# Side-chain choices at an antibody interface with a bacterial Aha1-like domain

The surface this antibody covered combined a helical stretch bearing greasy and charged side chains with neighboring strands and loops. It belonged to a bacterial Activator of Hsp90 ATPase homologue 1/2-like C-terminal domain-containing protein.

Target sequence: MPSHALRHVVNITGDAAKVHGALTTLEGLKGWTMAEVSGKGGVGSQWTLKYPSGPTFVWEVTAQDDHKVAWKCASGPGDSAGTTVTFDLGKTPHGRVQIAFSHAGWPHQQGNFDKCNALWGMMLHHLRSYVEKGKVAPAYS

Starting antibody Fv: VH: QVQLVQSGAEVKKPGASVKVSCKAFGYNILFTAIHWVRQAPGQGLEWVGWIFNASGYTNYAQKFQGRVTMTRDTSISTAYMELSRLRSDDTAVYYCAREIFGDGYFDIWGQGTMVTVSS VL: DIQMTQSPSSVSASVGDRVTIACRASESVYSKLNWYQQRPGKAPQLLIYAASNLQSGVPSRFSGSGSGTDFTLTINSLQPEDFATYYCQQFFSAYLTFGGGTKLEIK

A model of the two together, with the target as the first chain:
């Protein structure tokens, strides 16, 4: 079956543990996702990201180790349900933390693929600002 | 209340351009698309394209490729449609309409902007 | 582009009648089909989304059905405010298209 993925690469100056914490904790997700966030964290748990006047996503945490954070969309707009997100953490040659991001399992590229691609690009920019500068991206309203 | 308010009617000569604005009230536009739909006098609805406000990404109907540009200014909650090289068959009411993220339907419509192209 | 064909192009009916409007797509759009109502001189308003879901605030006398290529809007017990033009619209393709419209007139 054909399957499509959107991808981003983000390089972050900072501690890998701080990047990992930003991806795995309630306080972290509130810092960069621009969403109203609820959930407890940990494999098998769910994060709810609610964007007022926008979509609501429910992400099940499927993997969480030192080098990989992965979520599966349990619920989301359009054809988002069943898609998967991965954050693969590594290092650049200059010692920055590199996140290889993918949002995969899309049945086609019409509809929410392009919109999620834009949303992830924007959120990952905020993730870098959050880790590097402590800048919290406010939930929009 | 949630609403979309469009700029006023325009009269243009063939070959000119027109830029119509669509200002959103009562909600945050960031994770919404604005679609543009036109209706010539006595005719049906015709989709022109959309802009996704978060990114500025656009998608235009093939008929309008190369003649339409959609933009937005999120700081003033306003989307724009510019149509160039106008001809008489571009005479229509131009509507903006909201799609929440990629839900696929237009739940809020602007009041429409009449654009008349006559020599 | 996916062509959307509505039938009939116009229909005359009386208050209290049941009216059925058809919409046919040139290829399957699955359930990605919406219905809009446009009263004279007004912007369109959403009635039905994704084939069969009634938009909030729309009276229950409206219903939608169908999937694939053939879709139906049904209005039970017409009211005076229902005399308008009705459009179907597919959102399966990257290029959205509307049907030609069905004008509902008082008999």
């Amino acid at each position: 079956m054909p399957s499509h993925a959107l991808r981003h690469v983000v390089n972050i100056t900072g501690d890998a543990a701080k990047v990992h914490g930003a991806l795995t904790t309630l306080e972290g997700l509130k810092g960069w996702t621009m969403a109203e966030v609820s959930g407890k964290g940990g494999v098998g748990s769910q994060w709810t990201l609610k964007y007022p006047s926008g979509p609501t996503f429910v992400w099940e945490v499927t993997a969480q180790d030192d080098h990989k954070v992965a979520w599966k969309c349990a619920s989301g707009p359009g054809d988002s349900a069943g898609t998967t997100v991965t954050f693969d953490l590594g290092k650049t040659p200059h010692g920055r933390v590199q996140i290889a991001f993918s949002h995969a399992g899309w049945p086609h590229q019409q509809g929410n693929f392009d919109k999620c691609n834009a949303l992830w690009g924007m959120m990952l920019h905020h993730l870098r600002s959050y880790v590097e500068k402590g800048k919290v991206a406010p939930a929009y309203s | 209340q949630v609403q979309l308010v469009q700029s006023g009617a325009e009269v243009k000569k063939p070959g000119a351009s027109v830029k119509v604005s669509c200002k959103a009230f009562g909600y945050n536009i960031l994770f919404t698309a604005i679609h543009w739909v036109r209706q010539a006098p006595g005719q049906g609805l015709e989709w022109v394209g959309w802009i996704f406000n978060a990114s500025g990404y656009t998608n235009y109907a093939q008929k309008f490729q190369g003649r339409v540009t959609m933009t937005r200014d999120t700081s003033i909650s306003t989307a724009y449609m510019e149509l160039s090289r106008l001809r008489s068959d571009d005479t229509a009411v131009y509507y903006c309409a909201r799609e929440i993220f990629g839900d696929g339907y237009f739940d809020i419509w602007g009041q429409g902007t009449m654009v008349t192209v006559s020599s | 582009d996916i062509q959307m064909t509505q039938s009939p192009s116009s229909v005359s009916a009386s208050v209290g009648d049941r009216v059925t409007i058809a919409c046919r797509a040139s290829e399957s759009v699955y359930s990605k089909l919406n219905w809009y109502q446009q009263r004279p001189g007004k912007a369109p308003q959403l009635l039905i989304y994704a084939a069969s879901n009634l938009q909030s605030g729309v009276p229950s006398r409206f219903s939608g059905s169908g999937s694939g290529t053939d879709f139906t809007l049904t209005i039970n017990s017409l009211q005076p405010e229902d005399f308008a033009t009705y459009y179907c619209q597919q959102f399966f393709s990257a290029y959205l298209t509307f049907g030609g419209g069905t004008k509902l007139e008082i008999k």

All structures and binding effects here were computed, not measured. Each candidate was compared with the parent, the best design up to that point. Numbering runs sequentially along each chain rather than following an antibody scheme.

## 1. Heavy-chain G104N

With heavy-chain G104N, binding was predicted to improve. Glycine had made no lasting contact, whereas asparagine hydrogen-bonded to target N112 and K115. Its amide probably suited this polar end of the helix. Among other shifts, light-chain K32 gained a salt bridge to target D79. This candidate became the parent.

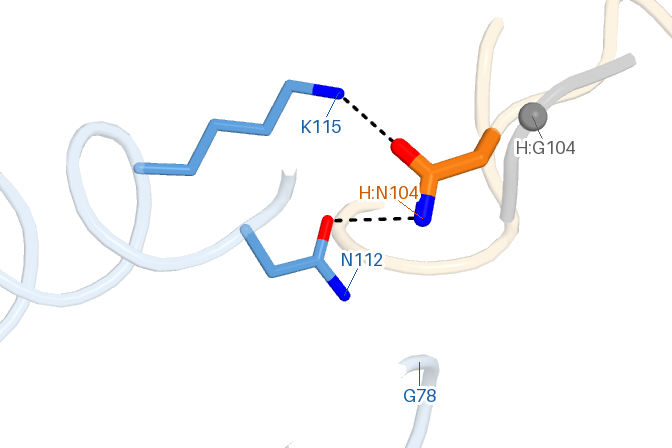
Heavy-chain G104N, with the old residue in gray, the new in orange, and target G78, N112 and K115 in blue. Dashes in these pictures mark polar contacts in a single prediction; a bond that most other predictions lack is treated as absent in the text.

## 2. Heavy-chain E99D

The heavy-chain E99D substitution severely compromised predicted affinity. Glutamate had formed a salt bridge with target K115, and the variant could not be placed reliably on the target. Aspartate kept the charge but was one carbon shorter, suggesting that reach mattered.

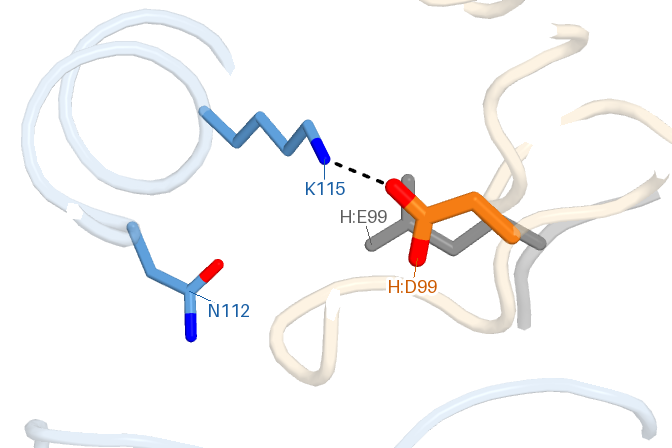
Heavy-chain E99D beside target N112 and K115.

## 3. Light-chain S93G

In the light-chain S93G variant, the modelled hold on the target was about the same. Serine and glycine alike only grazed target Q110, so the hydroxyl apparently contributed little. Heavy-chain N104 lost its hydrogen bond to target K115 without evident cost. The parent was retained.

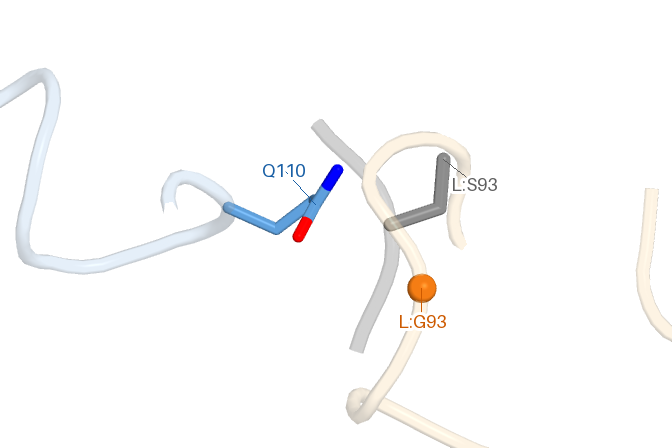
Light-chain S93G beside target Q110.

## 4. Light-chain F92A

For light-chain F92A, the computed verdict was a badly impaired binder. Phenylalanine had rested against target loop residues H108 and Q110, and with alanine no trustworthy complex emerged. A methyl group presumably could not replace the ring's broad face.

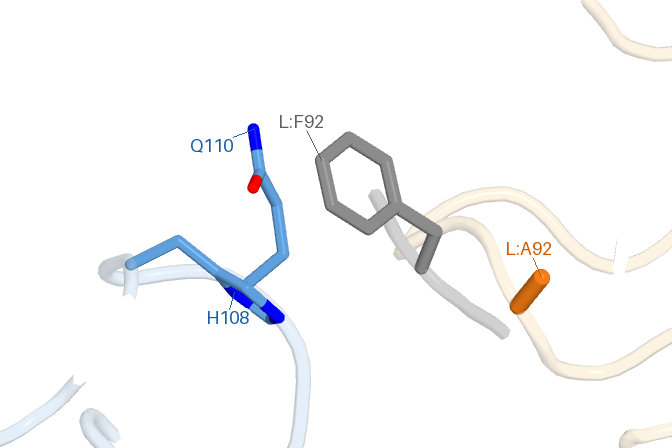
Light-chain F92A with target H108 and Q110.

## 5. Heavy-chain F101L

Turning to heavy-chain F101L, the binding prediction was strongly unfavorable. From the third heavy-chain binding loop, the ring had nestled among target P55, K115, C116 and L119. Leucine left the binding arrangement uncertain, suggesting that this site needed aromatic size or shape as well as greasiness.

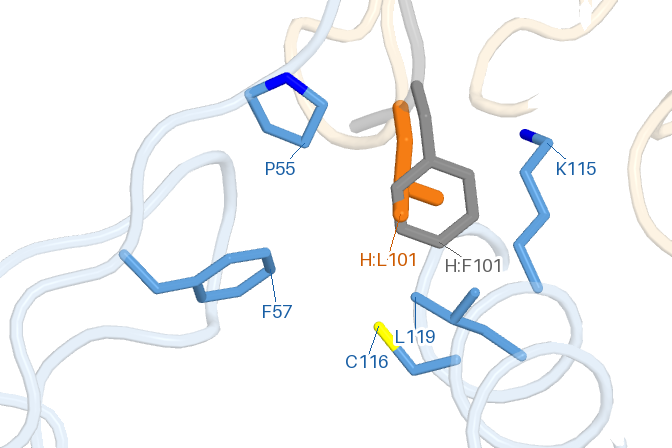
Heavy-chain F101L among target P55, F57, K115, C116 and L119.

## 6. Heavy-chain I100N

With heavy-chain I100N, binding was expected to weaken. Isoleucine had lain against target G54, but asparagine found no stable partner, and heavy-chain N104 lost its hydrogen bonds to target N112 and K115. A polar amide seemed a poor replacement for nonpolar packing on this strand.

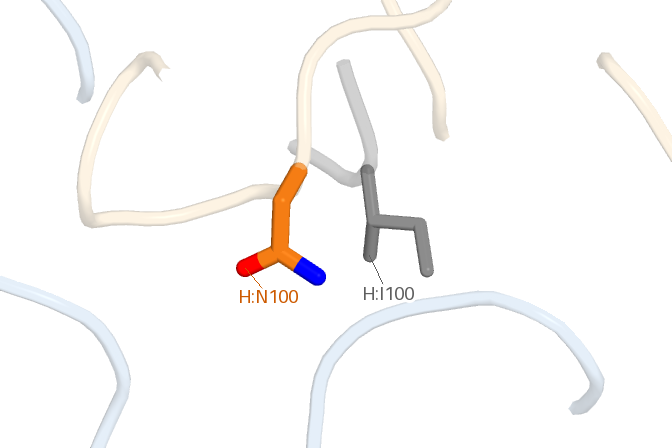
Heavy-chain I100N, with the old binder overlaid on the new pose.

## 7. Heavy-chain E99Q

The heavy-chain E99Q substitution sharply reduced computed affinity, and no dependable pose remained. Glutamine had glutamate's length but lacked the charge for a salt bridge to target K115. Together with the aspartate result, this implied a need for both charge and reach.

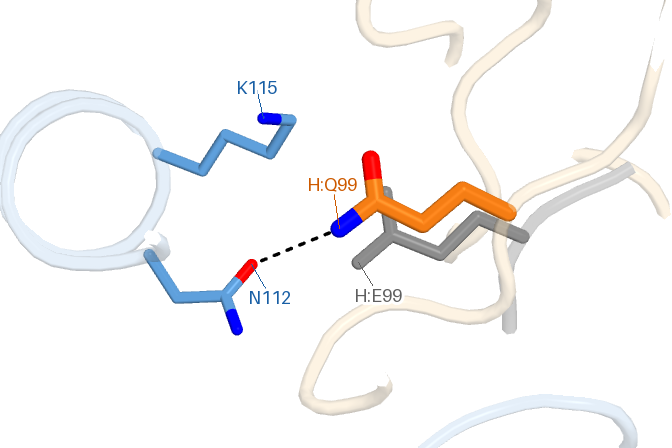
Heavy-chain E99Q beside target N112 and K115.

## 8. Light-chain F92M

In the light-chain F92M variant, the predicted hold was weaker. Methionine merely brushed target H108 and Q110, where phenylalanine had packed. The penalty was milder than with alanine, so bulk probably helped, though a flat ring served better.

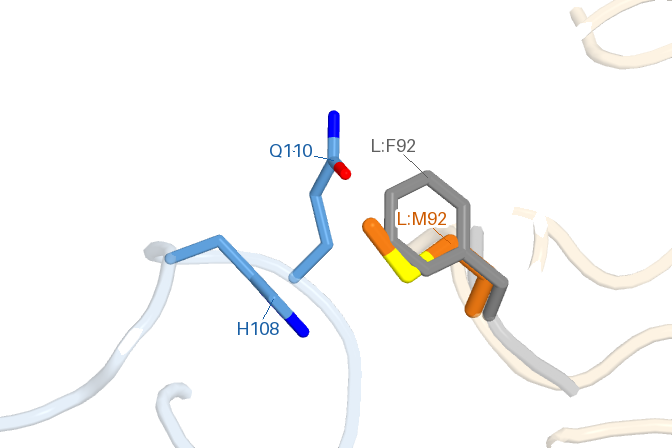
Light-chain F92M with target H108 and Q110.

## 9. Heavy-chain D103Y

For heavy-chain D103Y, the modelled verdict was a greatly improved binder. Aspartate had lacked a consistent contact, while tyrosine settled against target P55 and P77. Aromatic rings pair well with prolines, which plausibly explained the gain. Heavy-chain I100 also reached target P55. This candidate, still carrying heavy-chain G104N, became the parent.

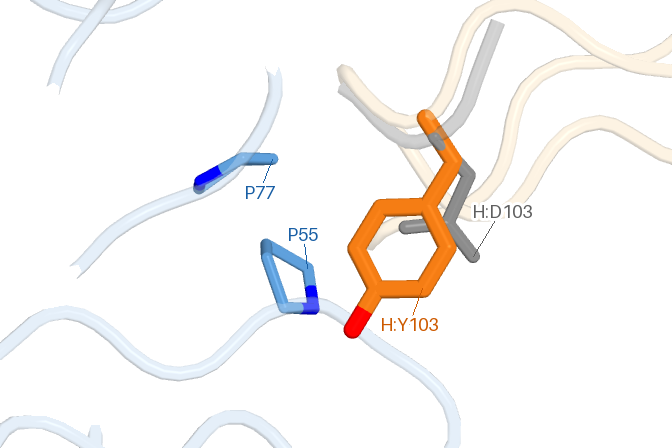
Heavy-chain D103Y with target P55 and P77.

## 10. Light-chain A94N

As for light-chain A94N, the binding prediction was favorable. Asparagine preserved alanine's backbone hydrogen bond to target Q110. It also hydrogen-bonded to the target's G111 backbone and to D114, and packed against the latter. The amide apparently engaged polar groups that a methyl could not, and the substitution joined the parent.

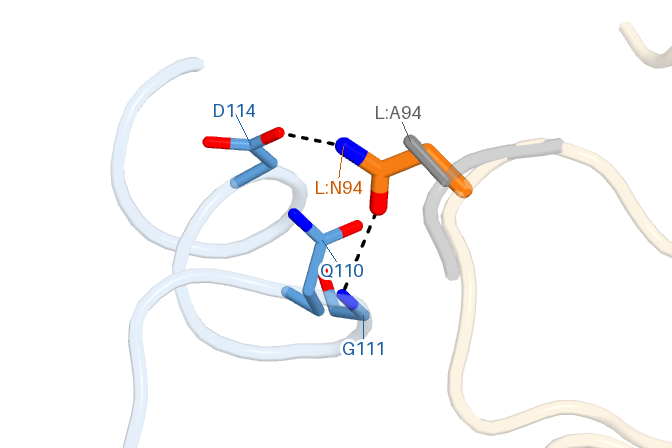
Light-chain A94N with target Q110, G111 and D114.

## 11. Heavy-chain I100D

With heavy-chain I100D, binding was predicted to suffer heavily. Isoleucine's packing against target G54 and P55 vanished, and heavy-chain F52 and F101 lost touch with target L119. New contacts elsewhere did not compensate. As with asparagine, polarity seemed unwelcome, and charge may have added to the cost.

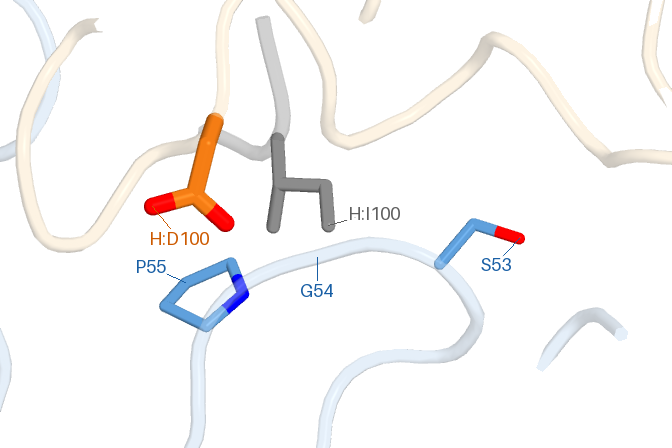
Heavy-chain I100D near target S53, G54 and P55.

## 12. Heavy-chain N104S

The heavy-chain N104S substitution lowered expected affinity. Hydrogen bonds to target N112 and K115 gave way to glancing contact. Serine was probably too short to bridge the gap, consistent with asparagine's earlier advantage over glycine.

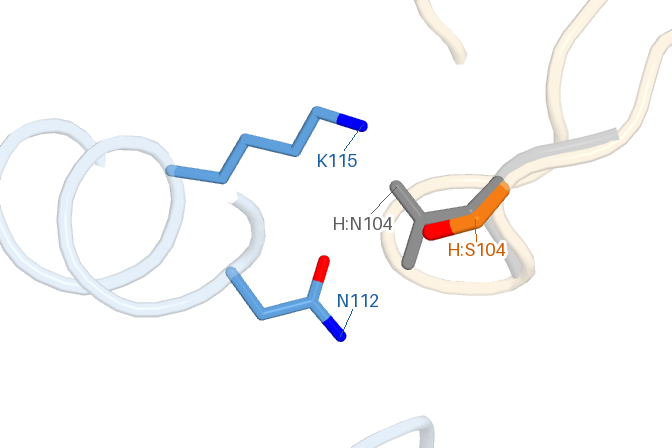
Heavy-chain N104S beside target N112 and K115.

## 13. Heavy-chain F31R

In the heavy-chain F31R variant, the computed hold was far weaker. Phenylalanine, in the first heavy-chain binding loop, had occupied a pocket formed by target M34, Y51, L119, M122 and M123. Arginine yielded no convincing complex, likely because burying a charge among greasy residues is costly.

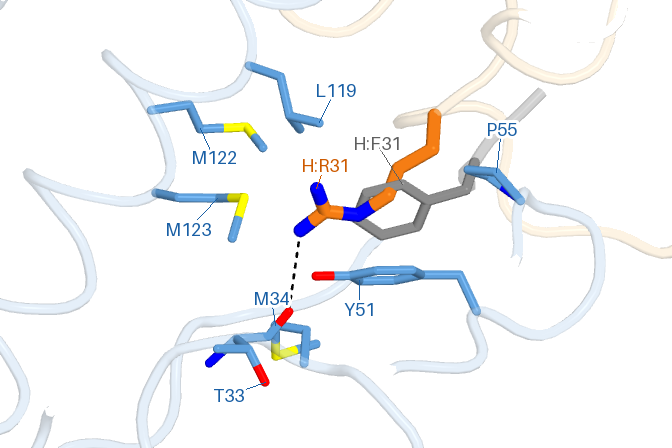
Heavy-chain F31R with target residues including M34, Y51, L119, M122 and M123.

## 14. Heavy-chain F31I

For heavy-chain F31I, the predicted verdict was a much poorer binder. Isoleucine touched target Y51 and P55 but gave up M34, L119, M122 and M123. Although nonpolar, the shorter, branched side chain apparently could not fill the pocket.

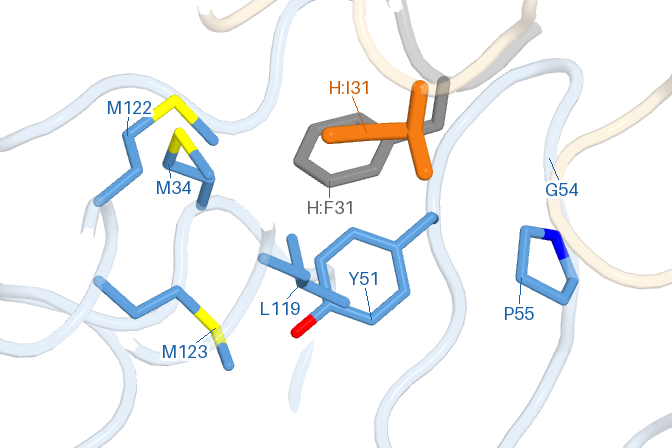
Heavy-chain F31I with target residues including M34, Y51, P55 and L119.

## 15. Heavy-chain F31Y

Turning to heavy-chain F31Y, the modelled effect on binding was unfavorable. Tyrosine kept contact with target M34 and Y51 but lost L119, M122 and M123. Keeping a ring cost less than arginine or isoleucine had, yet the hydroxyl probably fitted poorly in this nonpolar space.

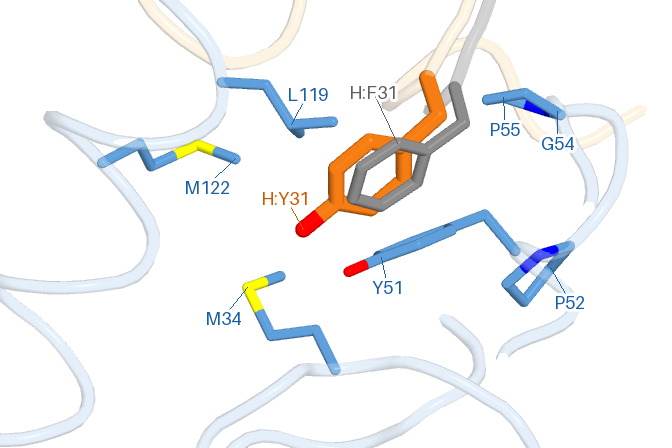
Heavy-chain F31Y with target residues including M34, Y51, L119 and M122.

## 16. Heavy-chain Y57K

With heavy-chain Y57K, binding was expected to decline. Tyrosine and lysine each packed against target A118, so the direct contact did not explain the result. Elsewhere, heavy-chain N104 lost its hydrogen bond to target K115, and light-chain N94 its packing against target D114, though neither was clearly the cause.

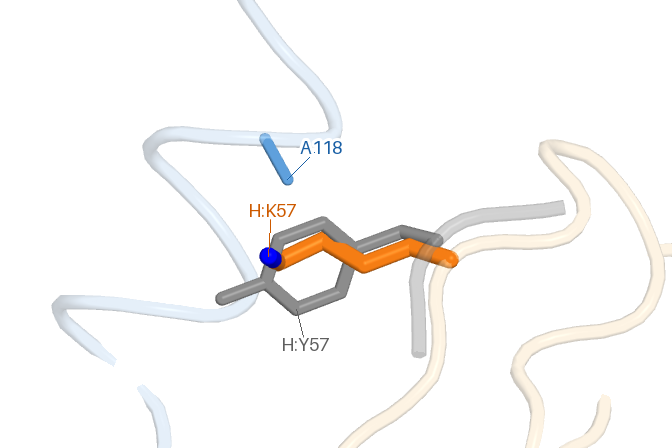
Heavy-chain Y57K beside target A118.

## What the predictions favored

Candidate 10 was the best overall, combining heavy-chain D103Y and G104N with light-chain A94N. Its predicted binding was far better than the starting design's, and its interface was modelled with confidence.

Final sequence: VH: QVQLVQSGAEVKKPGASVKVSCKAFGYNILFTAIHWVRQAPGQGLEWVGWIFNASGYTNYAQKFQGRVTMTRDTSISTAYMELSRLRSDDTAVYYCAREIFGYNYFDIWGQGTMVTVSS VL: DIQMTQSPSSVSASVGDRVTIACRASESVYSKLNWYQQRPGKAPQLLIYAASNLQSGVPSRFSGSGSGTDFTLTINSLQPEDFATYYCQQFFSNYLTFGGGTKLEIK

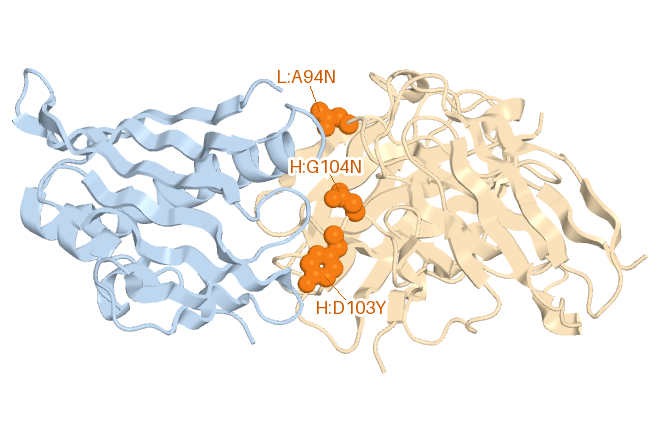
The final complex, with the target in pale blue, the binder in pale orange, and side chains that differ from the start as orange spheres.

The predictions favored aromatic packing across this surface: heavy-chain F31 in the target's methionine-rich pocket, heavy-chain F101 between target P55 and the helix, heavy-chain Y103 on target P55 and P77, and light-chain F92 against target H108 and Q110. They also preferred nonpolar heavy-chain I100 along the target strand, and tyrosine over lysine at heavy-chain position 57.

The polar sites favored partners with enough reach: heavy-chain E99 for the charge of target K115, heavy-chain N104 for target N112 and K115, and light-chain N94 for target G111 and D114. Light-chain position 93 tolerated glycine. By these predictions, the changes to avoid were replacing the rings with nonaromatic side chains, adding polarity at heavy-chain positions 31 and 100, shortening the polar partners, and neutralizing the salt bridge.